# How a nanobody meets a charged and greasy patch on a helix-turn-helix protein

## The surface under the binder

What does the binder cover on this target? The target is a helix-turn-helix domain-containing protein from Bacilli, a family best known for binding DNA. The covered patch joins one face of a helix, the edges of strands and two loops. Part of it is greasy, lined with valines, an isoleucine and a proline. Part is positively charged, with an arginine and lysines. A tyrosine, a glutamine and an asparagine add polar groups.

How far can these answers be trusted? Structures and outcomes alike are computed by a structural model: they are likely, but no experiment has confirmed them.

Target sequence: MNILSEEFQQQLVDSVADQVSKTFSVMSDKAKKRYLRYSKEAPSYCCVSQGTFNTWVVEYQIPVSIIGGVKIVDTNDLDQFISKHKI

Starting nanobody sequence: DVQLVESGGGLVQPGGSLRLSCAYSGSIDNPDFVDWYRQAPGKERELVAGIGRGDAGEADSTNYADSVKGRFTISRDSAKNTVYLQMNSLKPEDTAVYYCNALKLIRGYLKAYWGQGTQVTVSS

Numbers run sequentially along each chain as shown, so the nanobody's do not follow an antibody numbering scheme. The starting design is the first incumbent, and each new design is compared with the incumbent of its moment.

## From the helix to the arginine

What happens when three binder positions change together, Arg53Glu in CDR2 with Leu103Gln and Ala112Arg in CDR3? In the incumbent, the backbone of Arg53 hydrogen-bonds to target Lys71, Leu103 rests against target Asn54, and Ala112 sits against target Val58. Is binding of the binder to the target lower or higher after these changes?

Much lower, by prediction. The model finds no pose reliable enough to show new contacts. A bulky, charged arginine may suit the greasy surface of Val58 poorly, but the three changes are not separated. The incumbent stays.

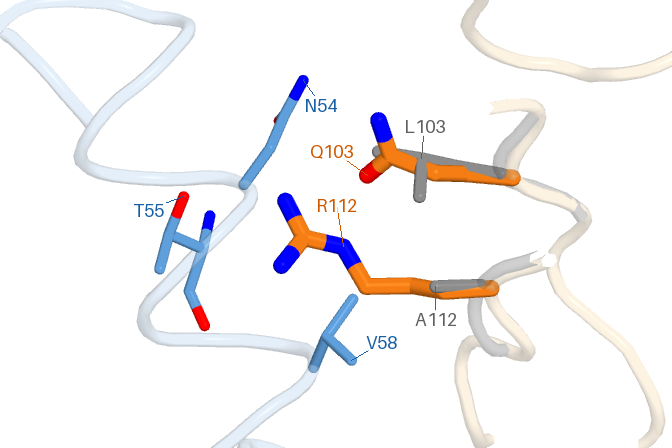
Close-up of Ala112Arg and Leu103Gln, laid onto the earlier design's pose, with the old side chains gray, the new ones orange and target residues Asn54, Thr55 and Val58 blue. Here and below, any dashes link polar atoms that lie close in one sampled model; the text counts only contacts that most of the models share.

Glu58, in the binder's CDR2, forms a salt bridge with target Arg37. The next design makes one change, Glu58Arg. With respect to the target, is this variant predicted to be an improvement on the incumbent?

No, it is a predicted step backward, and the incumbent stays. The interface is no longer modelled with confidence. The likely reason is charge: an attraction between opposites becomes a repulsion between two arginines.

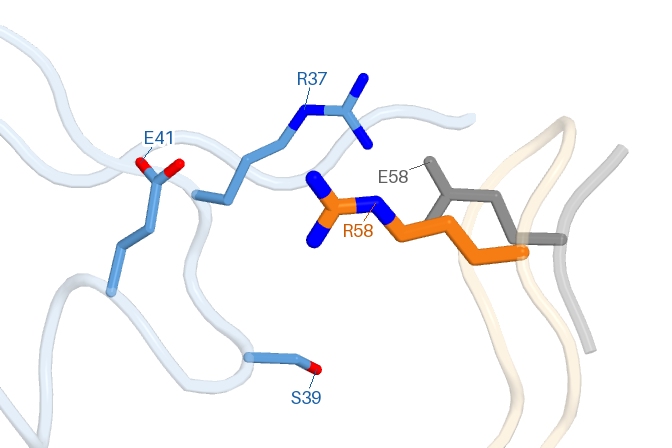
Close-up of Glu58Arg with target residues Arg37, Ser39 and Glu41.

Phe33, in the binder's CDR1, lies against target Tyr38, Gln50 and Asn54, touching both a loop and the helix. Does Phe33Leu strengthen the binding of the binder to the target?

No, binding is predicted to get much weaker, so phenylalanine is kept. No trustworthy set of new contacts emerges. Leucine is also greasy, but it is smaller and has no aromatic ring, so it probably fills this spot less well.

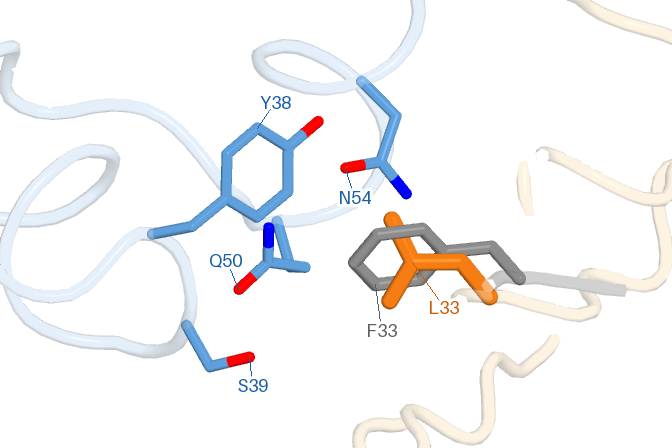
Close-up of Phe33Leu with target residues Tyr38, Ser39, Gln50 and Asn54.

## The tip of CDR3

Leu110, in the binder's CDR3, touches target Asn54, Val57 and Val58 on the helix. The change is Leu110Tyr. Does this variant bind the target more tightly or more loosely than the incumbent does?

More tightly, according to the prediction, so Tyr110 is carried forward. The new side chain meets target Tyr38, Val57 and Val64, which suggests that a larger aromatic group can span helix, loop and strand edge. Elsewhere, binder Asp32 now contacts target Lys71 and binder Leu103 reaches target Val58, while the backbone bond from Arg53 to Lys71 disappears.

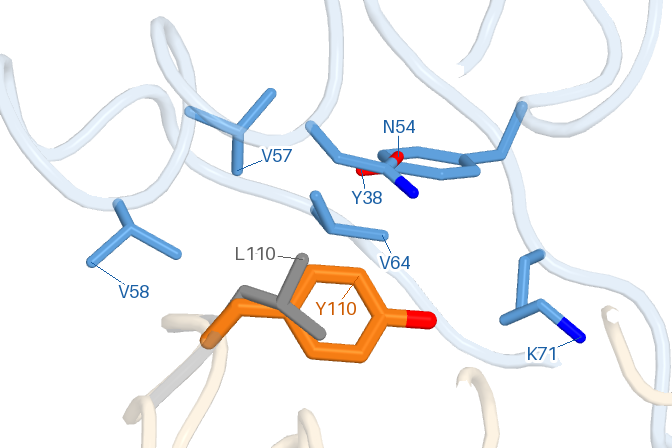
Close-up of Leu110Tyr with target residues Tyr38, Asn54, Val57, Val58, Val64 and Lys71.

Next door, binder Lys111 has no steady contact with the target. Could Lys111Phe turn this into a better or a worse binder?

Neither; the design is predicted to stay comparable, and the incumbent keeps its lysine. Phe111 only grazes target Gln61, although the backbone of binder Tyr110 gains a hydrogen bond to that same glutamine. A side chain with so little to touch probably has little influence.

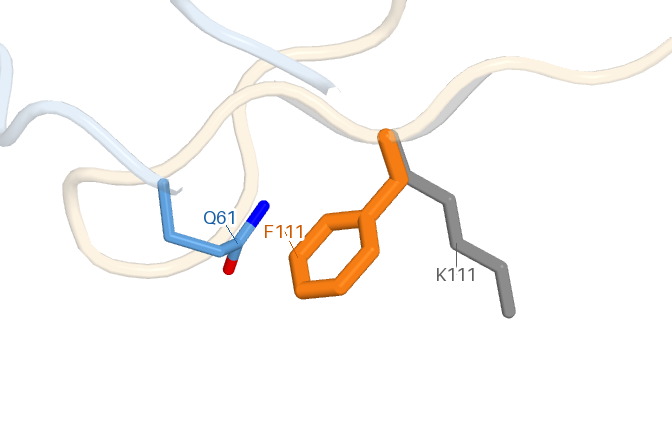
Close-up of Lys111Phe with target residue Gln61.

Three changes now come together: Asp32Met in CDR1, with Gly108Val and Tyr109Phe in CDR3. In the incumbent, Asp32 touches target Lys71, Gly108 shares a backbone-to-backbone hydrogen bond with target Val64, and Tyr109 lies over target Gln61, Ile62 and Pro63. Does this combination weaken binding?

Yes, by a wide margin in the prediction, and none of the three is kept. The model offers no dependable view of the new contacts. Valine is bulkier than glycine and might crowd a close backbone contact, but this design cannot say which change matters.

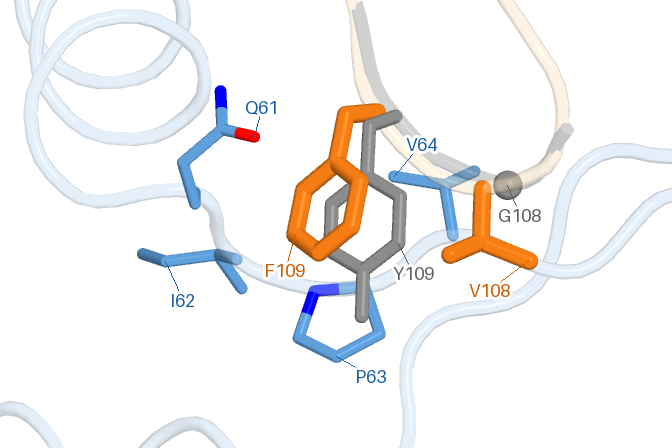
Close-up of Tyr109Phe and Gly108Val, laid onto the earlier design's pose, with target residues Gln61, Ile62, Pro63 and Val64.

Leu105, also in the binder's CDR3, nestles against target Val64 and Ile66. Leu105Ile keeps the same atoms but branches them differently. Is binding lower or higher after this change?

Much lower, the model predicts, and leucine stays. The contacts cannot explain the fall, because the new pose is too uncertain to read. Since size and greasiness are nearly unchanged, the shape of the side chain may be what counts.

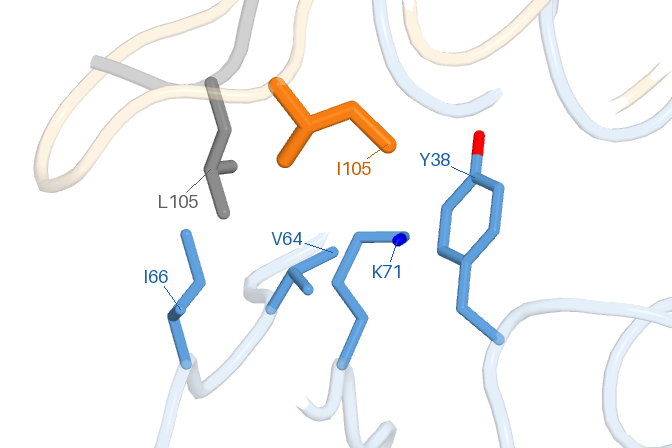
Close-up of Leu105Ile with target residues Tyr38, Val64, Ile66 and Lys71.

What if Asp32Met and Gly108Val return without the change at Tyr109? The old contacts are the same as before: Asp32 with target Lys71, and the backbone of Gly108 with that of target Val64. Is this variant predicted to be an improvement on the incumbent?

No, it is a large step backward in the prediction, and the incumbent stands. Again no secure pose appears. The pair therefore fails in this setting even with Tyr109 intact, though the result does not show which member is responsible.

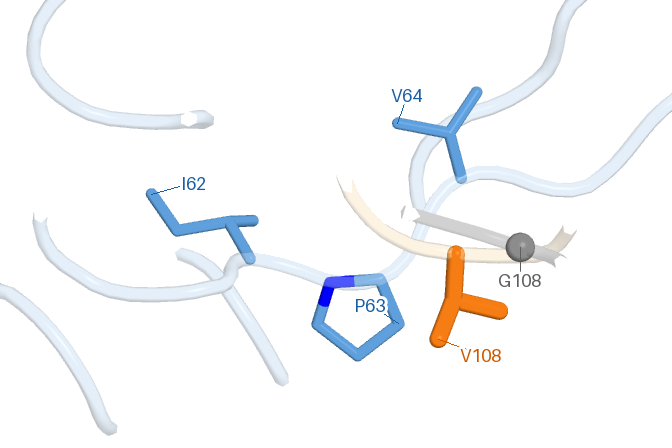
Close-up of Gly108Val, laid onto the earlier design's pose, with target residues Ile62, Pro63 and Val64.

## Where CDR1 and CDR3 share the helix

The next design combines Asp35Glu in CDR1 with Tyr110Leu and Lys111Phe in CDR3. The incumbent's Asp35 just brushes target Asn54, Tyr110 touches target Tyr38, Val57 and Val64, and Lys111 has no lasting contact. Do these changes strengthen the binding of the binder to the target?

Yes, they are predicted to strengthen it, and Glu35, Leu110 and Phe111 all go forward. Glu35 now hydrogen-bonds to Asn54, plausibly because it is longer than aspartate. Leu110 sits on Val57 and Val58, while Phe111 still finds no steady partner. The backbone bond from binder Arg53 to target Lys71 returns, and binder Leu105 also touches that lysine. Asp32 loses its firm contact with Lys71, and Leu103 loses Val58. The credit belongs to the set.

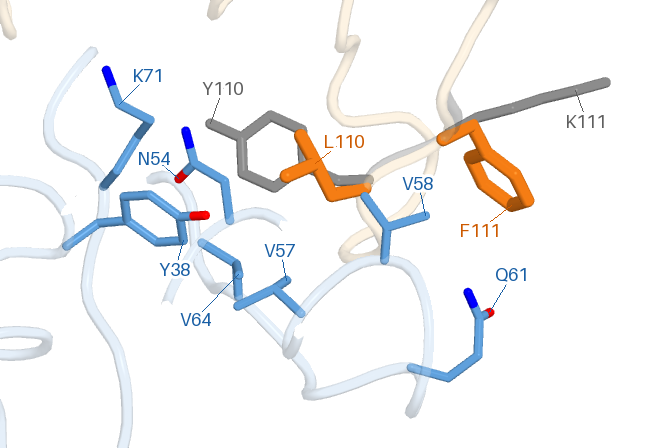
Close-up of Tyr110Leu and Lys111Phe with target residues Tyr38, Asn54, Val57, Val58, Gln61, Val64 and Lys71.

Phe33Leu comes back, now with Gly108Phe and Tyr109Leu. The old residues still make their familiar contacts: Phe33 with target Tyr38, Gln50 and Asn54, Gly108 with the backbone of target Val64, and Tyr109 with target Gln61, Ile62 and Pro63. Does this variant bind more tightly or more loosely than the incumbent?

Far more loosely, by prediction, and the incumbent is unchanged. The new contacts cannot be read with confidence. Losing the aromatic ring at position 33 is a likely contributor, since that change alone is also predicted to be costly, but the other two may add to the harm.

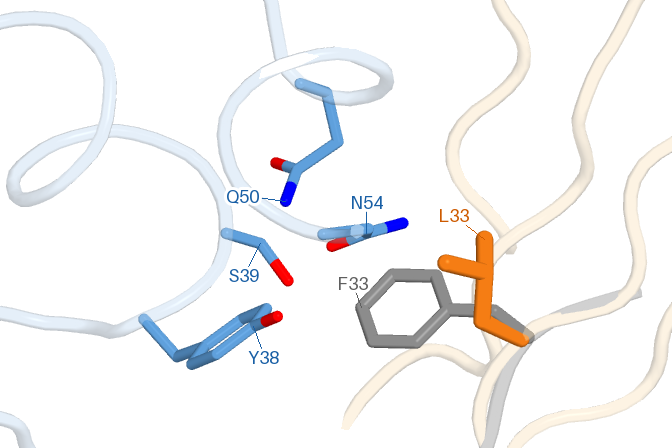
Close-up of Phe33Leu, laid onto the earlier design's pose, with target residues Tyr38, Ser39, Gln50 and Asn54.

Binder Asp32 now has only a light contact with target Lys71. Does Asp32Glu make a better or a worse binder?

Neither; the two are predicted to be about equal, and aspartate stays. Glu32 makes a fuller contact with Lys71, as a longer acid might, and the charge is the same. The extra contact brings no visible gain.

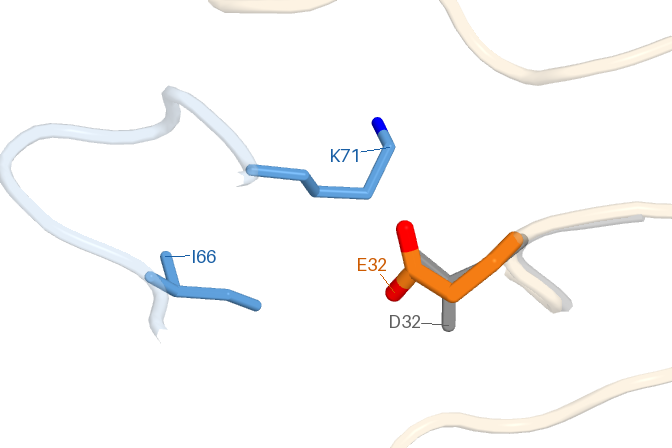
Close-up of Asp32Glu with target residues Ile66 and Lys71.

Now Asp32Met and Gly108Val are tried together on the present incumbent, which carries Glu35, Leu110 and Phe111. Asp32 lightly touches target Lys71, and Gly108 holds its backbone bond to target Val64. Does the pair weaken binding here?

No, it is predicted to strengthen it, and both changes are carried forward. Met32 meets target Tyr38 and Lys71, while Val108 adds target Pro63 and keeps the backbone bond to Val64. These extra nonpolar contacts may help. Binder Glu58 also gains a salt bridge with target Lys40, Asn63 in the binder's framework touches target Gln50, and Leu103 regains Val58. In exchange, Leu105 loses Lys71, Tyr109 loses Ile62 and Ala112 loses Val58. The same pair fares badly in the earlier setting, so its value depends on its surroundings.

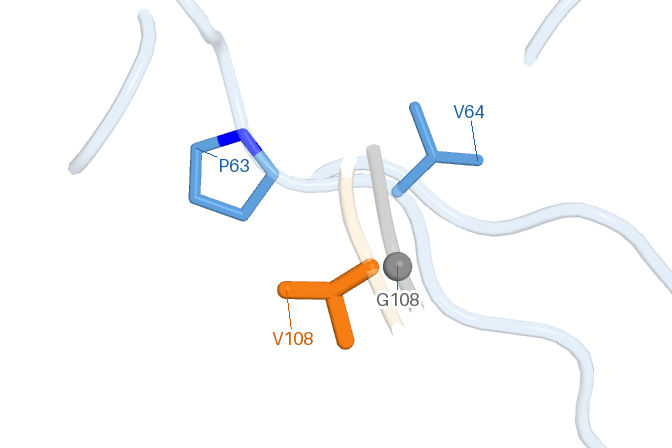
Close-up of Gly108Val with target residues Pro63 and Val64.

## The loop-facing tyrosine and its neighbours

Arg53Pro in CDR2 is paired with Tyr109Asn in CDR3. Arg53 bonds through its backbone to target Lys71, and Tyr109 covers target Gln61 and Pro63. Is binding lower or higher afterwards?

Lower, the model predicts, so neither change is kept. Pro53 retains the backbone bond, but Asn109 has only faint contact with Gln61 and Pro63. The smaller, non-aromatic asparagine is the more visible loss, although the design does not isolate it.

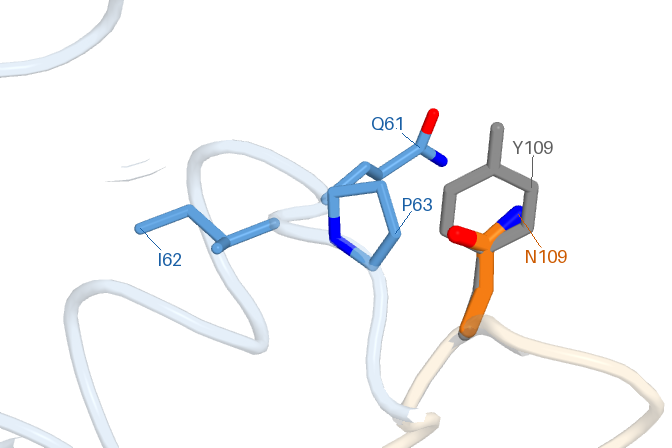
Close-up of Tyr109Asn with target residues Gln61, Ile62 and Pro63.

Phe33Leu is next joined by Asp55Gly in CDR2. Phe33 contacts target Tyr38, Gln50 and Asn54. Asp55 forms salt bridges with target Arg37 and Lys71, touches target Val70, and hydrogen-bonds through its side chain to the backbone of Lys71. Is this variant predicted to improve on the incumbent?

No, it is predicted to be a large step backward, and both original residues stay. No firm pose remains to inspect. Glycine has no charged side chain to answer Arg37 and Lys71, but Phe33Leu is harmful by itself, so the cost of losing Asp55 is not measured separately.

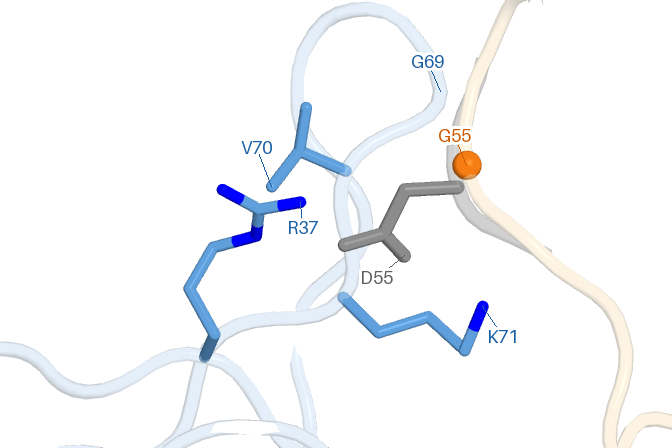
Close-up of Asp55Gly, laid onto the earlier design's pose, with target residues Arg37, Gly69, Val70 and Lys71.

Three neighbours in CDR3 change at once: Val108Leu, Tyr109Ile and Leu110Thr. Val108 touches target Pro63 and bonds to the backbone of Val64, Tyr109 lies on target Gln61 and Pro63, and Leu110 sits on target Val57 and Val58. Do these changes strengthen binding?

No, binding is predicted to become much weaker, and the incumbent holds. Here the pose can be read. Leu108 keeps its contacts and adds target Ser65, and Thr110 still meets both valines, but Ile109 has just a slight touch on Gln61. Binder Glu58 loses Lys40, while Glu35 touches Asn54 and Ala112 touches Val58. Losing the aromatic ring at 109 may matter, yet the contacts do not fully explain so large a drop.

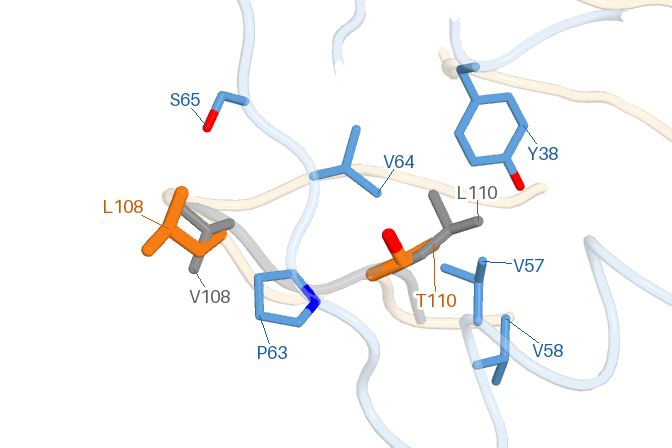
Close-up of Val108Leu and Leu110Thr with target residues Tyr38, Val57, Val58, Pro63, Val64 and Ser65.

Glu35Asp, in CDR1, is combined with Tyr109Arg. Glu35 hydrogen-bonds to target Asn54, and Tyr109 rests on target Gln61 and Pro63. Does this variant bind more tightly or more loosely than the incumbent?

Much more loosely, by prediction, and neither change is kept. The new interface is not resolved with any certainty. Arginine replaces an aromatic ring with a flexible charged chain, a doubtful match for Pro63, but the shorter acid at 35 may share the blame.

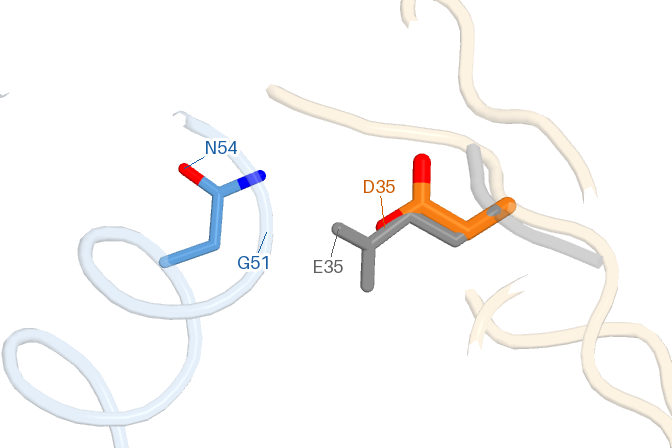
Close-up of Glu35Asp, laid onto the earlier design's pose, with target residues Gly51 and Asn54.

Phe33Leu, Glu58Tyr and Leu110Tyr form another combination. Phe33 holds target Tyr38, Gln50 and Asn54, Glu58 forms salt bridges with target Arg37 and Lys40, and Leu110 covers target Val57 and Val58. Does the combination make a better or a worse binder?

A much worse one, the model predicts, and all three original residues remain. Its contacts cannot be established. Tyrosine cannot supply the negative charge of Glu58, and Phe33Leu is costly alone, so at least two losses are plausible. Tyr110, favorable in an earlier setting, does not rescue this one.

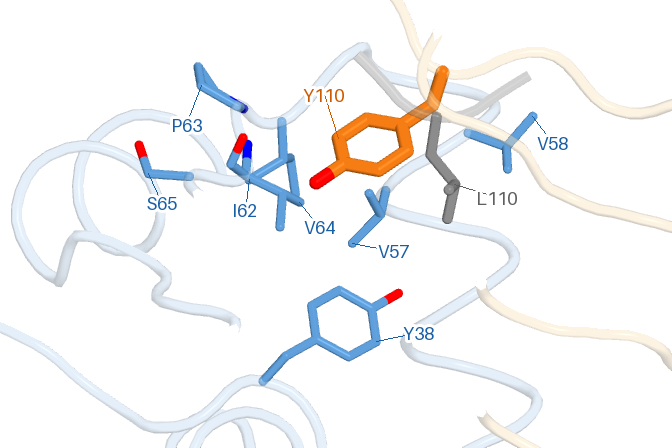
Close-up of Leu110Tyr, laid onto the earlier design's pose, with target residues Tyr38, Val57, Val58, Ile62, Pro63, Val64 and Ser65.

## The whole interface

Which design stands at the end? It is the one carrying Asp32Met, Asp35Glu, Gly108Val and Lys111Phe relative to the start. It is predicted to bind far better than the starting design, and its interface is modelled with confidence.

Final nanobody sequence: DVQLVESGGGLVQPGGSLRLSCAYSGSIDNPMFVEWYRQAPGKERELVAGIGRGDAGEADSTNYADSVKGRFTISRDSAKNTVYLQMNSLKPEDTAVYYCNALKLIRVYLFAYWGQGTQVTVSS

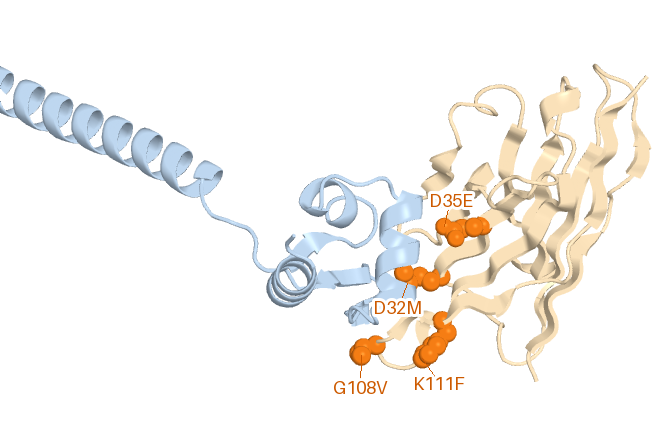
The whole final complex, with the target pale blue, the binder pale orange and the side chains that differ from the start shown as orange spheres.

## What this target wants from a binder

Where does the interface most need care? The predictions favor an aromatic phenylalanine at binder position 33, against target Tyr38, Gln50 and Asn54. Leucine there does badly alone and in every combination. They also favor leucine at 105, against Val64 and Ile66, where even isoleucine is costly.

What answers the target's positive charge? An acid at 58 suits Arg37 and Lys40, and arginine there is unfavorable on its own. Asp55 makes matching contacts with Arg37 and Lys71, so keeping it is sensible, though its replacement is tested only alongside Phe33Leu. Glu35 offers a hydrogen bond to Asn54, but its benefit is never isolated.

What belongs near the target's loop and helix? Tyrosine at 109 is the safest choice beside Gln61 and Pro63: every design that replaces it fares worse, though always with other changes present. At 110, leucine and tyrosine can each serve, depending on the neighbours. Met32 and Val108 help as a pair only in the later setting, so they should be judged with their surroundings. Phe111 is roughly neutral alone and has no steady contact.

What about the backbone contacts? Those from positions 53, 56 and 108 to target Lys71, Gly69 and Val64 are worth preserving, although they do not guarantee a good result.

What should be avoided? The predictions advise against positive charge facing Arg37, smaller side chains in place of Phe33, and several simultaneous changes along CDR3 that give up Tyr109. Position 103 and position 112 remain open questions, because their changes are tested only together.